A histidine on a helix of the cell division protein ZapA from Alphaproteobacteria was the most distinctive residue of this binding site. It offered both a flat ring for side chains to rest against and nitrogens for hydrogen bonding. The binder designed against it was a 76-residue minibinder.

Target sequence: MPEISVHINGRKYPITCEEGEAEHIIRLGRHIDKRVKDLVQNVGQIGEAHLLAMTSLVMADELSEANDRARIAGDEAVNAVAEGVVERLDRAAVAIKGVASQLESDQIGLGAASPRE

Starting binder: SGAELRMLRRIARAMYWLFLIAREAKRQGDHDFMTPEEVETMKKAFDRFKRKLRKAGADEEDEELLRKAQEVLDEL

Predicted complex (target, then binder):
């Protein structure tokens, strides 16, 4: 089982994991480290615990906003599909009425004007 | 830029929330979450951060958040 290290704000976190997990964990660690570095650039080295707490809050806030956007986009997509379905149903109803009217005219005309049967 | 301002606003909220956590810890007798020395470091960091956000284009809503955060920080 591979042993890898995640580096966050200059601190090393060794992790023993399954071979298929290593690349993903390394990517997650790099993502967190980048966010911590961004915080340090903006607020300074205010303490590891505080930086990690703020990083967690920032990332959770971003996730919450991303989830809200996905929900809104999903609602808009459903509404657009529903409008399309309503429009298609209306066109089908018009077409069915047209066919029914044509059949009535043909039946009346057929019965009245079809002598050579 | 719009992306920089959006990032700074998110950081401002996180600092405010961190200060709320620190105040609650202090109210519960936990002075180890943020020691007096760390509070002084945080005050300096927040002063510099406020200037950065203002330079990036802070609006009235941003200033209200900074004021609320400062009030909590001053209680620590």
């Amino acid at each position: 089982m591979p042993e890898i290290s995640v580096h966050i704000n200059g601190r090393k976190y060794p992790i023993t994991c399954e071979e298929g997990e290593a690349e993903h964990i390394i990517r997650l660690g790099r993502h967190i480290d980048k966010r911590v570095k961004d915080l340090v650039q903006n607020v300074g080295q205010i303490g590891e615990a505080h930086l990690l707490a703020m990083t967690s809050l920032v990332m959770a806030d971003e996730l919450s906003e991303a989830n809200d956007r996905a929900r809104i986009a999903g609602d808009e997509a459903v509404n657009a599909v529903a409008e399309g379905v309503v429009e298609r149903l209306d066109r089908a109803a018009v077409a069915i009425k047209g066919v029914a009217s044509q059949l009535e005219s043909d039946q009346i005309g057929l019965g009245a004007a079809s002598p050579r049967e | 830029s719009g992306a920089e301002l959006r990032m700074l606003r998110r950081i401002a909220r996180a600092m405010y929330w961190l200060f709320l956590i620190a105040r609650e810890a202090k109210r519960q007798g936990d002075h180890d979450f943020m020691t007096p020395e760390e509070v002084e470091t945080m005050k300096k960091a927040f002063d510099r951060f406020k200037r950065k956000l203002r330079k990036a284009g802070a609006d009235e809503e941003d200033e209200e958040l900074l004021r609320k955060a400062q009030e909590v920080l001053d209680e620590l």

None of these binders was made or assayed, and every structure and binding effect described here was computed.

That histidine, target H50, lay beside a nonpolar surface formed by L39, V43, I46, M54, L57 and V58. The amide of target N42 marked one edge, and the acidic D61, E62 and E65 marked another. The binder covered the site with its first two helices and the loop between them. Each candidate carried one mutation and was compared with the reference, meaning the best design up to that point, initially the starting binder.

G2A drew a predicted call of no difference. Position 2, at the beginning of the binder's first helix, had no lasting contact with the target as either glycine or alanine. Alanine generally suits a helix better, but any such benefit did not register here, and the mutation was not kept.

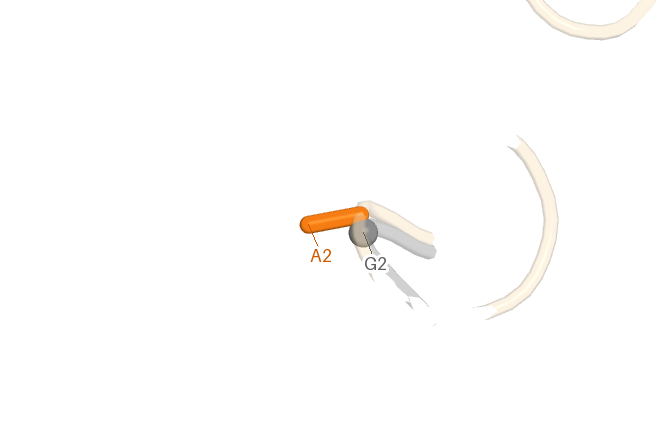
G2A, with no target residue near enough to draw; in the close-ups the old side chain is gray, the new one orange and target residues blue. Dashes in these pictures mark polar contacts in a single prediction; the text counts only contacts that most of the models share.

Once R10W was in the sequence, predicted affinity was lower. Binder R10, in the first helix, had lain against target V58, D61 and E62 and formed salt bridges with D61, E62 and E65. Tryptophan kept V58 but otherwise turned to target R35 and L39. Elsewhere, binder M7 reached target D38, while binder M42 left target H50. The added nonpolar contact apparently could not replace a positive charge facing the acidic patch, and R10 stayed.

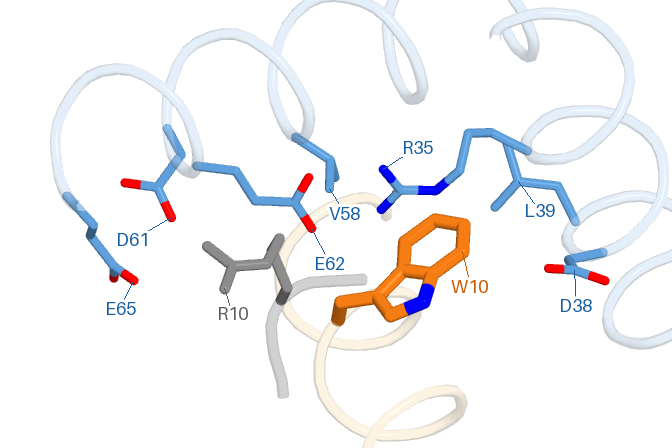
R10W, shown with target R35, L39, V58, D61, E62 and E65.

Engineered into the reference, R13V loosened modelled binding. Binder R13, a helical turn beyond R10, had formed its own salt bridge with target D61. The short, uncharged valine made no persistent contact. The lost charge pair was one possible cause, although that comparison alone could not separate it from other effects of valine. The candidate was set aside.

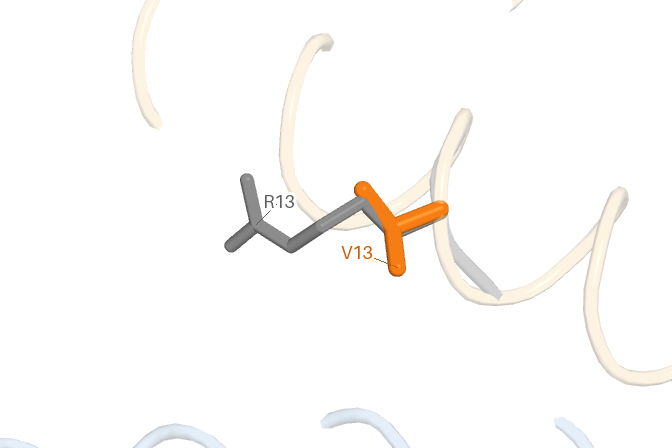
R13V, with the old binder laid onto the new pose and no target residue close enough to draw.

The R10V variant showed poorer predicted binding. Valine still touched target V58, but all of the arginine's interactions with D61, E62 and E65 were gone. A large and a small nonpolar residue had now both fallen short at this position while keeping V58, which suggested that arginine's charge and reach were what mattered. The reference was unchanged.

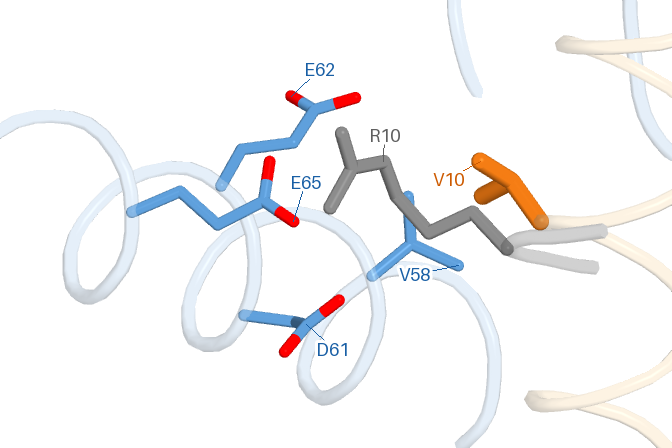
R10V, shown with target V58, D61, E62 and E65.

M42Q was annotated as making no difference to predicted binding. Binder M42, in the second helix, had rested against target I46 and H50, and glutamine retained only I46. Binder T41 picked up a contact with I46, while binder F49 lost its contact with target V43. Glutamine is unbranched and flexible like methionine, which may have let it fit the same space. With no gain, it was not carried forward.

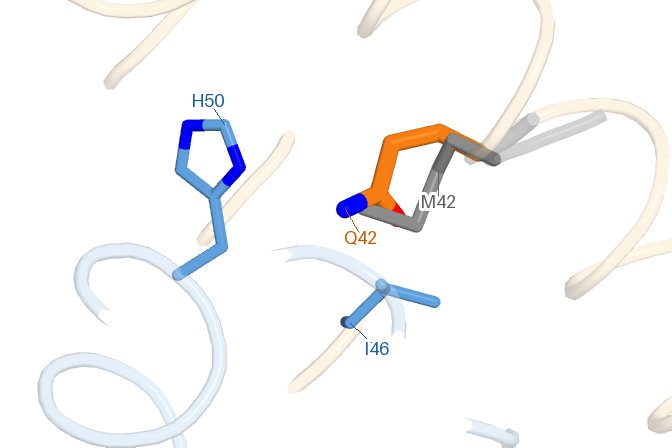
M42Q, shown with target I46 and H50.

For F33L, the computed call was no difference. Binder F33, in the loop between the helices, had leaned on target H50 and also hydrogen-bonded to it through the backbone. Leucine gave up the side-chain contact but preserved the hydrogen bond. The aromatic ring therefore seemed dispensable, though F33 remained in the reference.

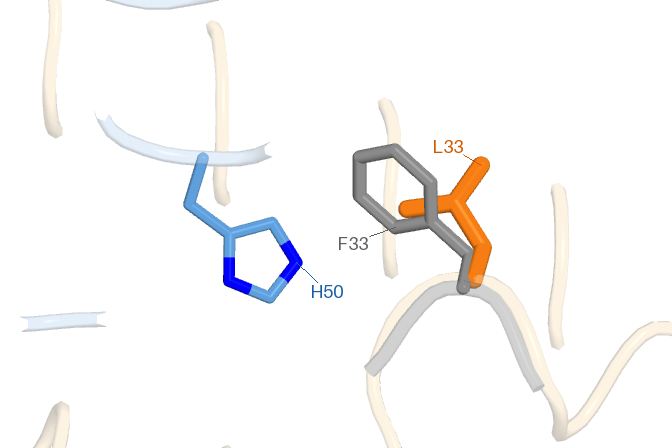
F33L, shown with target H50.

With R13P in the sequence, expected affinity was unchanged. Proline lost the salt bridge to target D61 and made no steady contact of its own. Binder R10 also stopped lying against D61, and binder M7 gained target D38. The contacts did not explain why proline, usually disruptive within a helix, was tolerated where valine was not. Since both removed the salt bridge, its loss alone could not account for the valine result. Proline was not adopted.

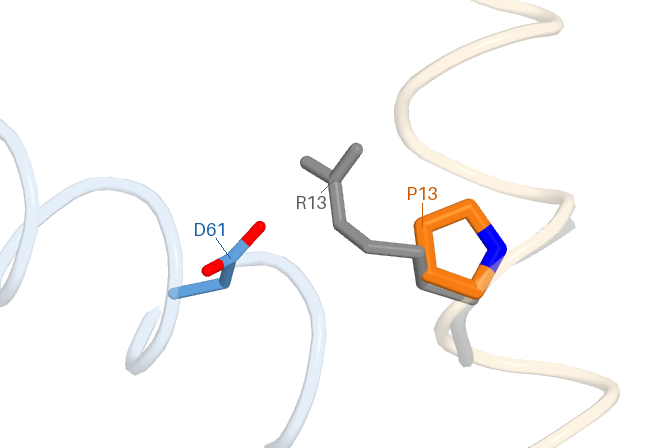
R13P, shown with target D61.

Introduced into the reference, R13K preserved predicted binding. Lysine formed a salt bridge with target D61 just as arginine had, consistent with either long, positively charged side chain suiting this spot. The exchange offered no advantage, so R13 was retained.

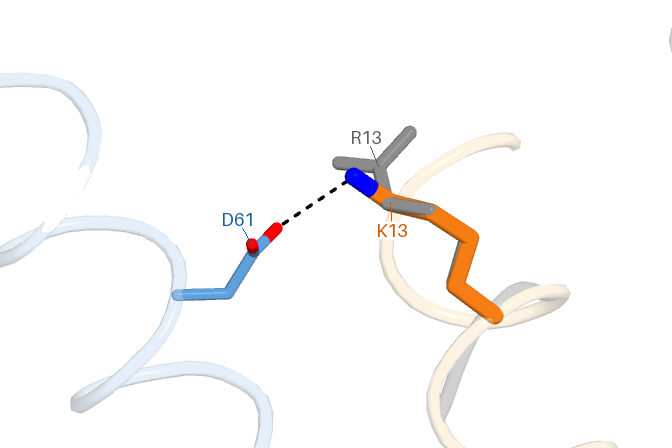
R13K, shown with target D61.

The L18P variant showed far poorer modelled binding. Binder L18, in the first helix, had fitted against target H50 and M54, whereas proline only grazed M54. The losses spread to other binder residues: W17 left target D61, E38 left target H50, and the backbone hydrogen bond from F33 to H50 disappeared. A new contact between binder T41 and target I46 did not compensate. Proline lacks both leucine's reach and a backbone NH, so it probably left a gap and strained the helix next to H50. It was discarded.

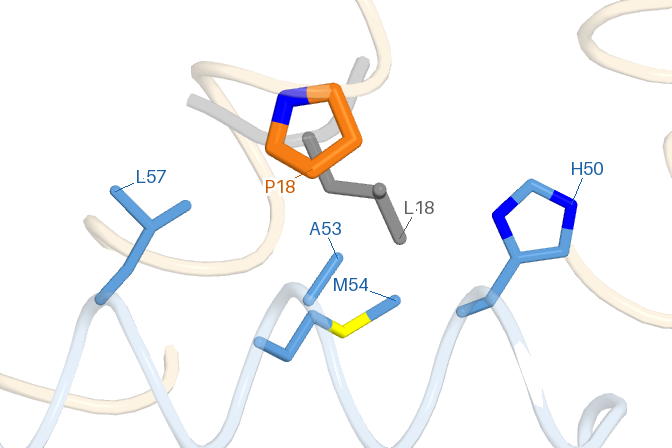
L18P, shown with target H50, A53, M54 and L57.

M42Y was annotated as worsening predicted binding. Tyrosine kept methionine's contacts with target I46 and H50 and even added a hydrogen bond to H50. However, binder E38 lost H50, binder F49 moved from target V43 to N42, and binder M7 gained target D38. The rigid, bulky ring may have crowded its neighbors, and the extra hydrogen bond did not yield a better design. M42 stayed.

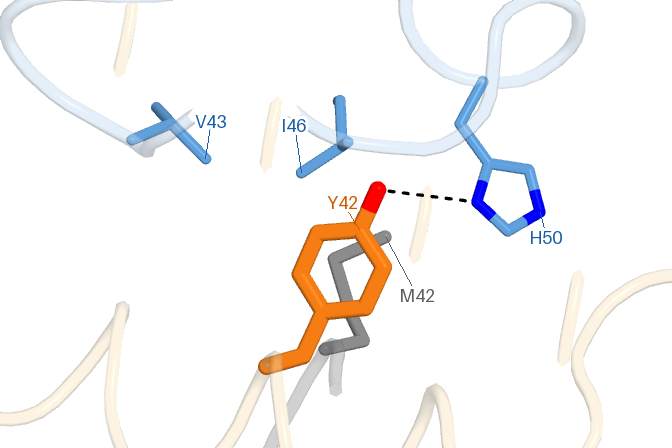
M42Y, shown with target V43, I46 and H50.

For L18H, the predicted call was better. Histidine maintained leucine's contacts with target H50 and M54 and added a hydrogen bond to H50. Around it, binder E38 also formed a hydrogen bond to H50, binder T41 met target I46, and binder M42 extended to target M54. Unlike proline, histidine could plausibly fill the leucine's space without bending the helix, while giving the target's imidazole a polar partner. The gain may have come from this whole local adjustment. This candidate became the reference.

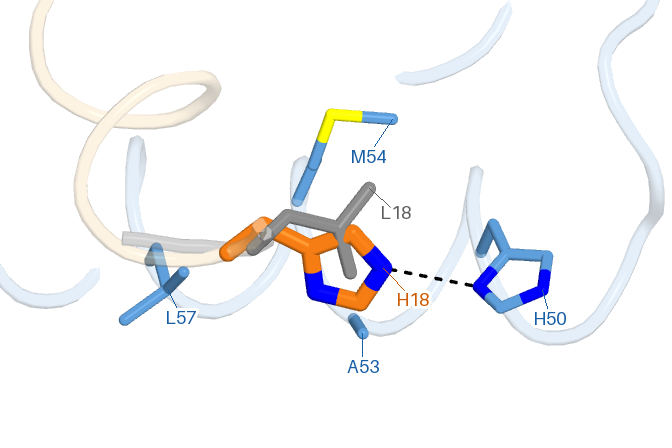
L18H, shown with target H50, A53, M54 and L57.

Once F49D was in the sequence, computed affinity was much lower. In the new reference, F49 in the binder's second helix covered target N42 and V43. Aspartate held on to neither, and binder L8 lost its contact with N42 as well. A short, charged side chain was a poor match for the nonpolar V43, and removing the ring probably loosened this end of the interface. F49 was kept.

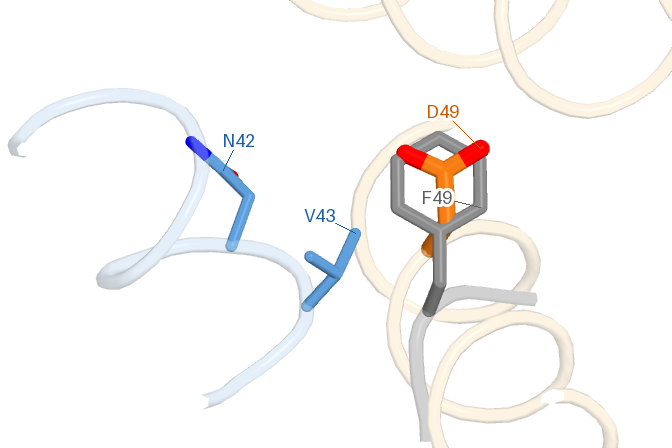
F49D, shown with target N42 and V43.

Built into the reference, R48Q left predicted binding as it was. Binder R48, next to F49, had only brushed target V43 and G44, and glutamine had no sustained contact. So marginal an interaction apparently cost little to remove. The mutation was not retained.

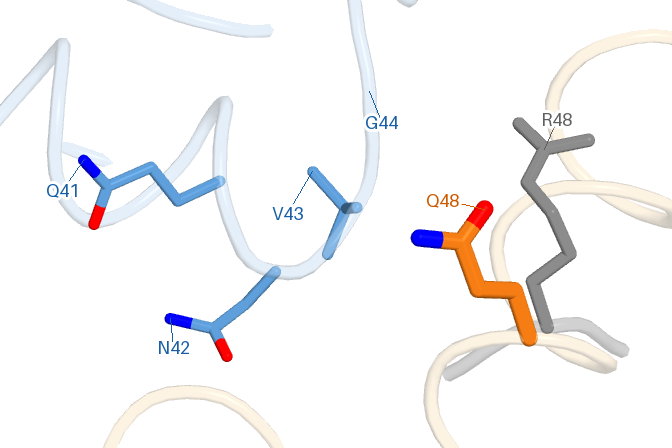
R48Q, shown with target Q41, N42, V43 and G44.

The M42L variant showed poorer expected binding. With H18 present, binder M42 spanned target I46, H50 and M54, while leucine reached only I46. Glutamine had also kept only I46 without a penalty, but in the earlier reference, where M42 did not yet contact M54. The added methionine contact may have raised the cost of replacement, or branched leucine may have fitted less well than a flexible chain. Methionine again remained.

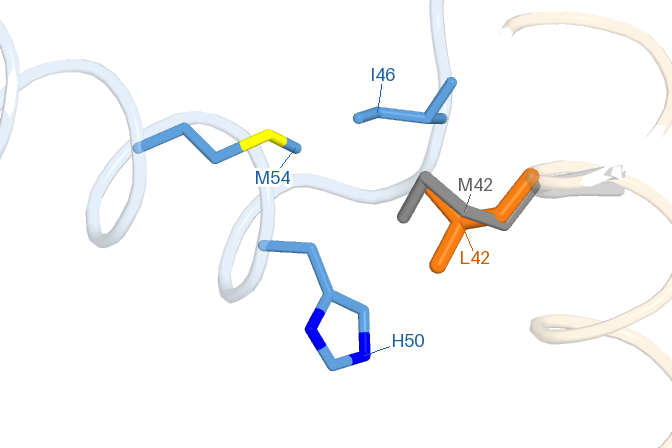
M42L, shown with target I46, H50 and M54.

M34Q was annotated as weakening predicted binding. Binder M34, in the loop, lay against target H50, and glutamine did too. The differences appeared elsewhere in the binder: M15 lost target M54, and both E38 and M42 lost their close packing with H50. The nonpolar methionine may have helped hold these neighbors in place in a way that an amide could not. The candidate was dropped.

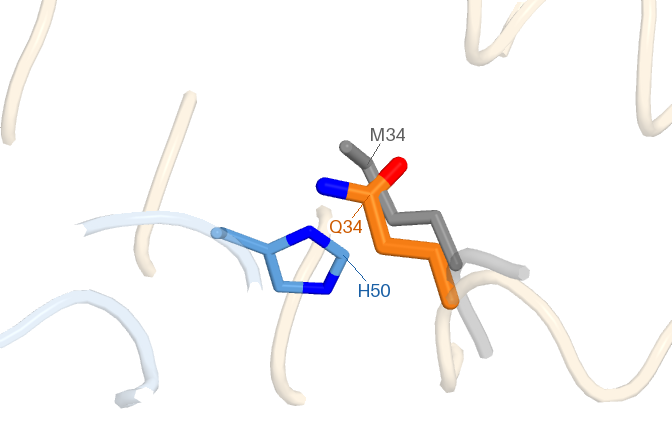
M34Q, shown with target H50.

For A14F, the computed call was far worse. Binder A14, in the first helix, faced target M54, L57 and V58 and touched them only lightly. With phenylalanine, no reliable bound arrangement emerged, so there were no new contacts to interpret. The likeliest inference was that the helices sat too close together here to admit a large ring. A14 was retained.

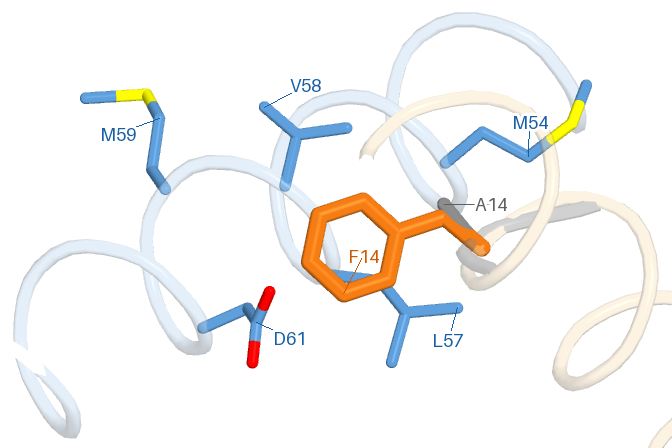
A14F, with the variant laid onto the earlier design's pose beside target M54, L57, V58, M59 and D61.

With I11Q in the sequence, predicted affinity was higher. Binder I11, in the first helix, had rested against target L39 and N42. Glutamine kept the L39 contact and formed a hydrogen bond with N42. Its methylene groups could lie along the leucine while its amide paired with the asparagine, which probably suited this boundary between nonpolar and polar surface. Binder H18 lost its packing against target H50 but kept its hydrogen bond. This candidate became the reference, carrying L18H+I11Q.

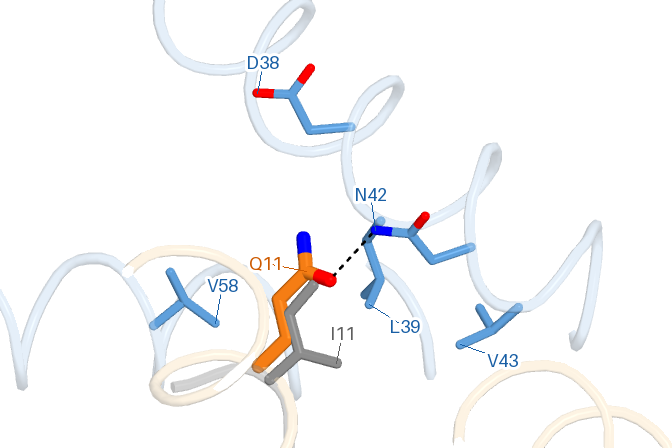
I11Q, shown with target D38, L39, N42, V43 and V58.

Added to that reference, T41E preserved modelled binding. Binder T41, in the second helix, had sat against target I46, and glutamate made only glancing contact with it. The threonine contact therefore seemed to contribute little. The mutation was not carried forward.

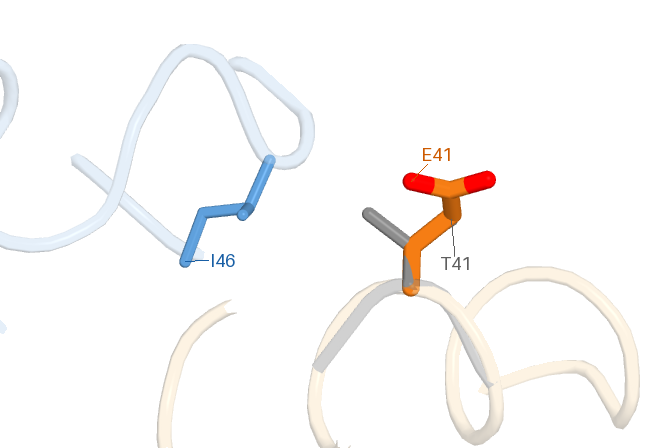
T41E, shown with target I46.

The best design overall was L18H+I11Q. It was predicted to bind better than the starting binder, and its interface was modelled with confidence.

Final binder: SGAELRMLRRQARAMYWHFLIAREAKRQGDHDFMTPEEVETMKKAFDRFKRKLRKAGADEEDEELLRKAQEVLDEL

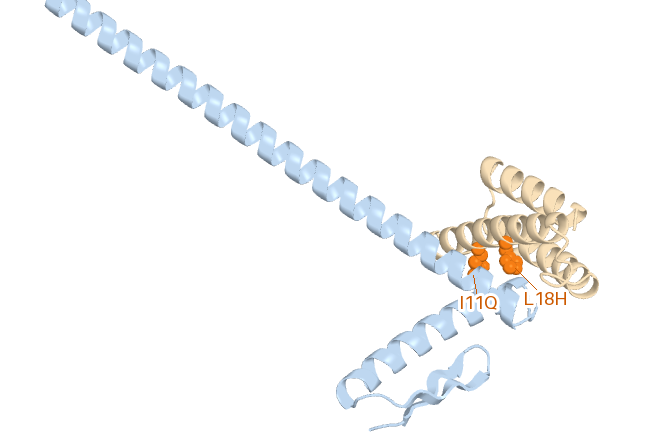
The final complex, with the target pale blue, the binder pale orange and the side chains changed from the start, Q11 and H18, as orange spheres.

Taken together, the predictions favored a binder that covered the target's nonpolar surface and supplied well-fitted polar partners at its edges. Target H50 was best served by histidine at binder position 18, with a further hydrogen bond from binder E38 and methionines at 34 and 42. Target N42 favored glutamine over isoleucine at binder position 11, and binder K52 also hydrogen-bonded to it. The target's acidic patch favored a long, positive side chain at binder position 10, and target V43 a large nonpolar one at 49. Binder L8, M15 and W17 also lined the interface but were never varied.

The predictions were indifferent to the mutations tried at binder positions 2, 33, 41 and 48, and mixed at 13, where lysine and proline were tolerated but valine was not. They argued against nonpolar replacements for R10, a bulky ring at 14, proline at 18, glutamine at 34, tyrosine or leucine at 42, and aspartate at 49. New hydrogen bonds were favored where the surrounding fit was largely preserved.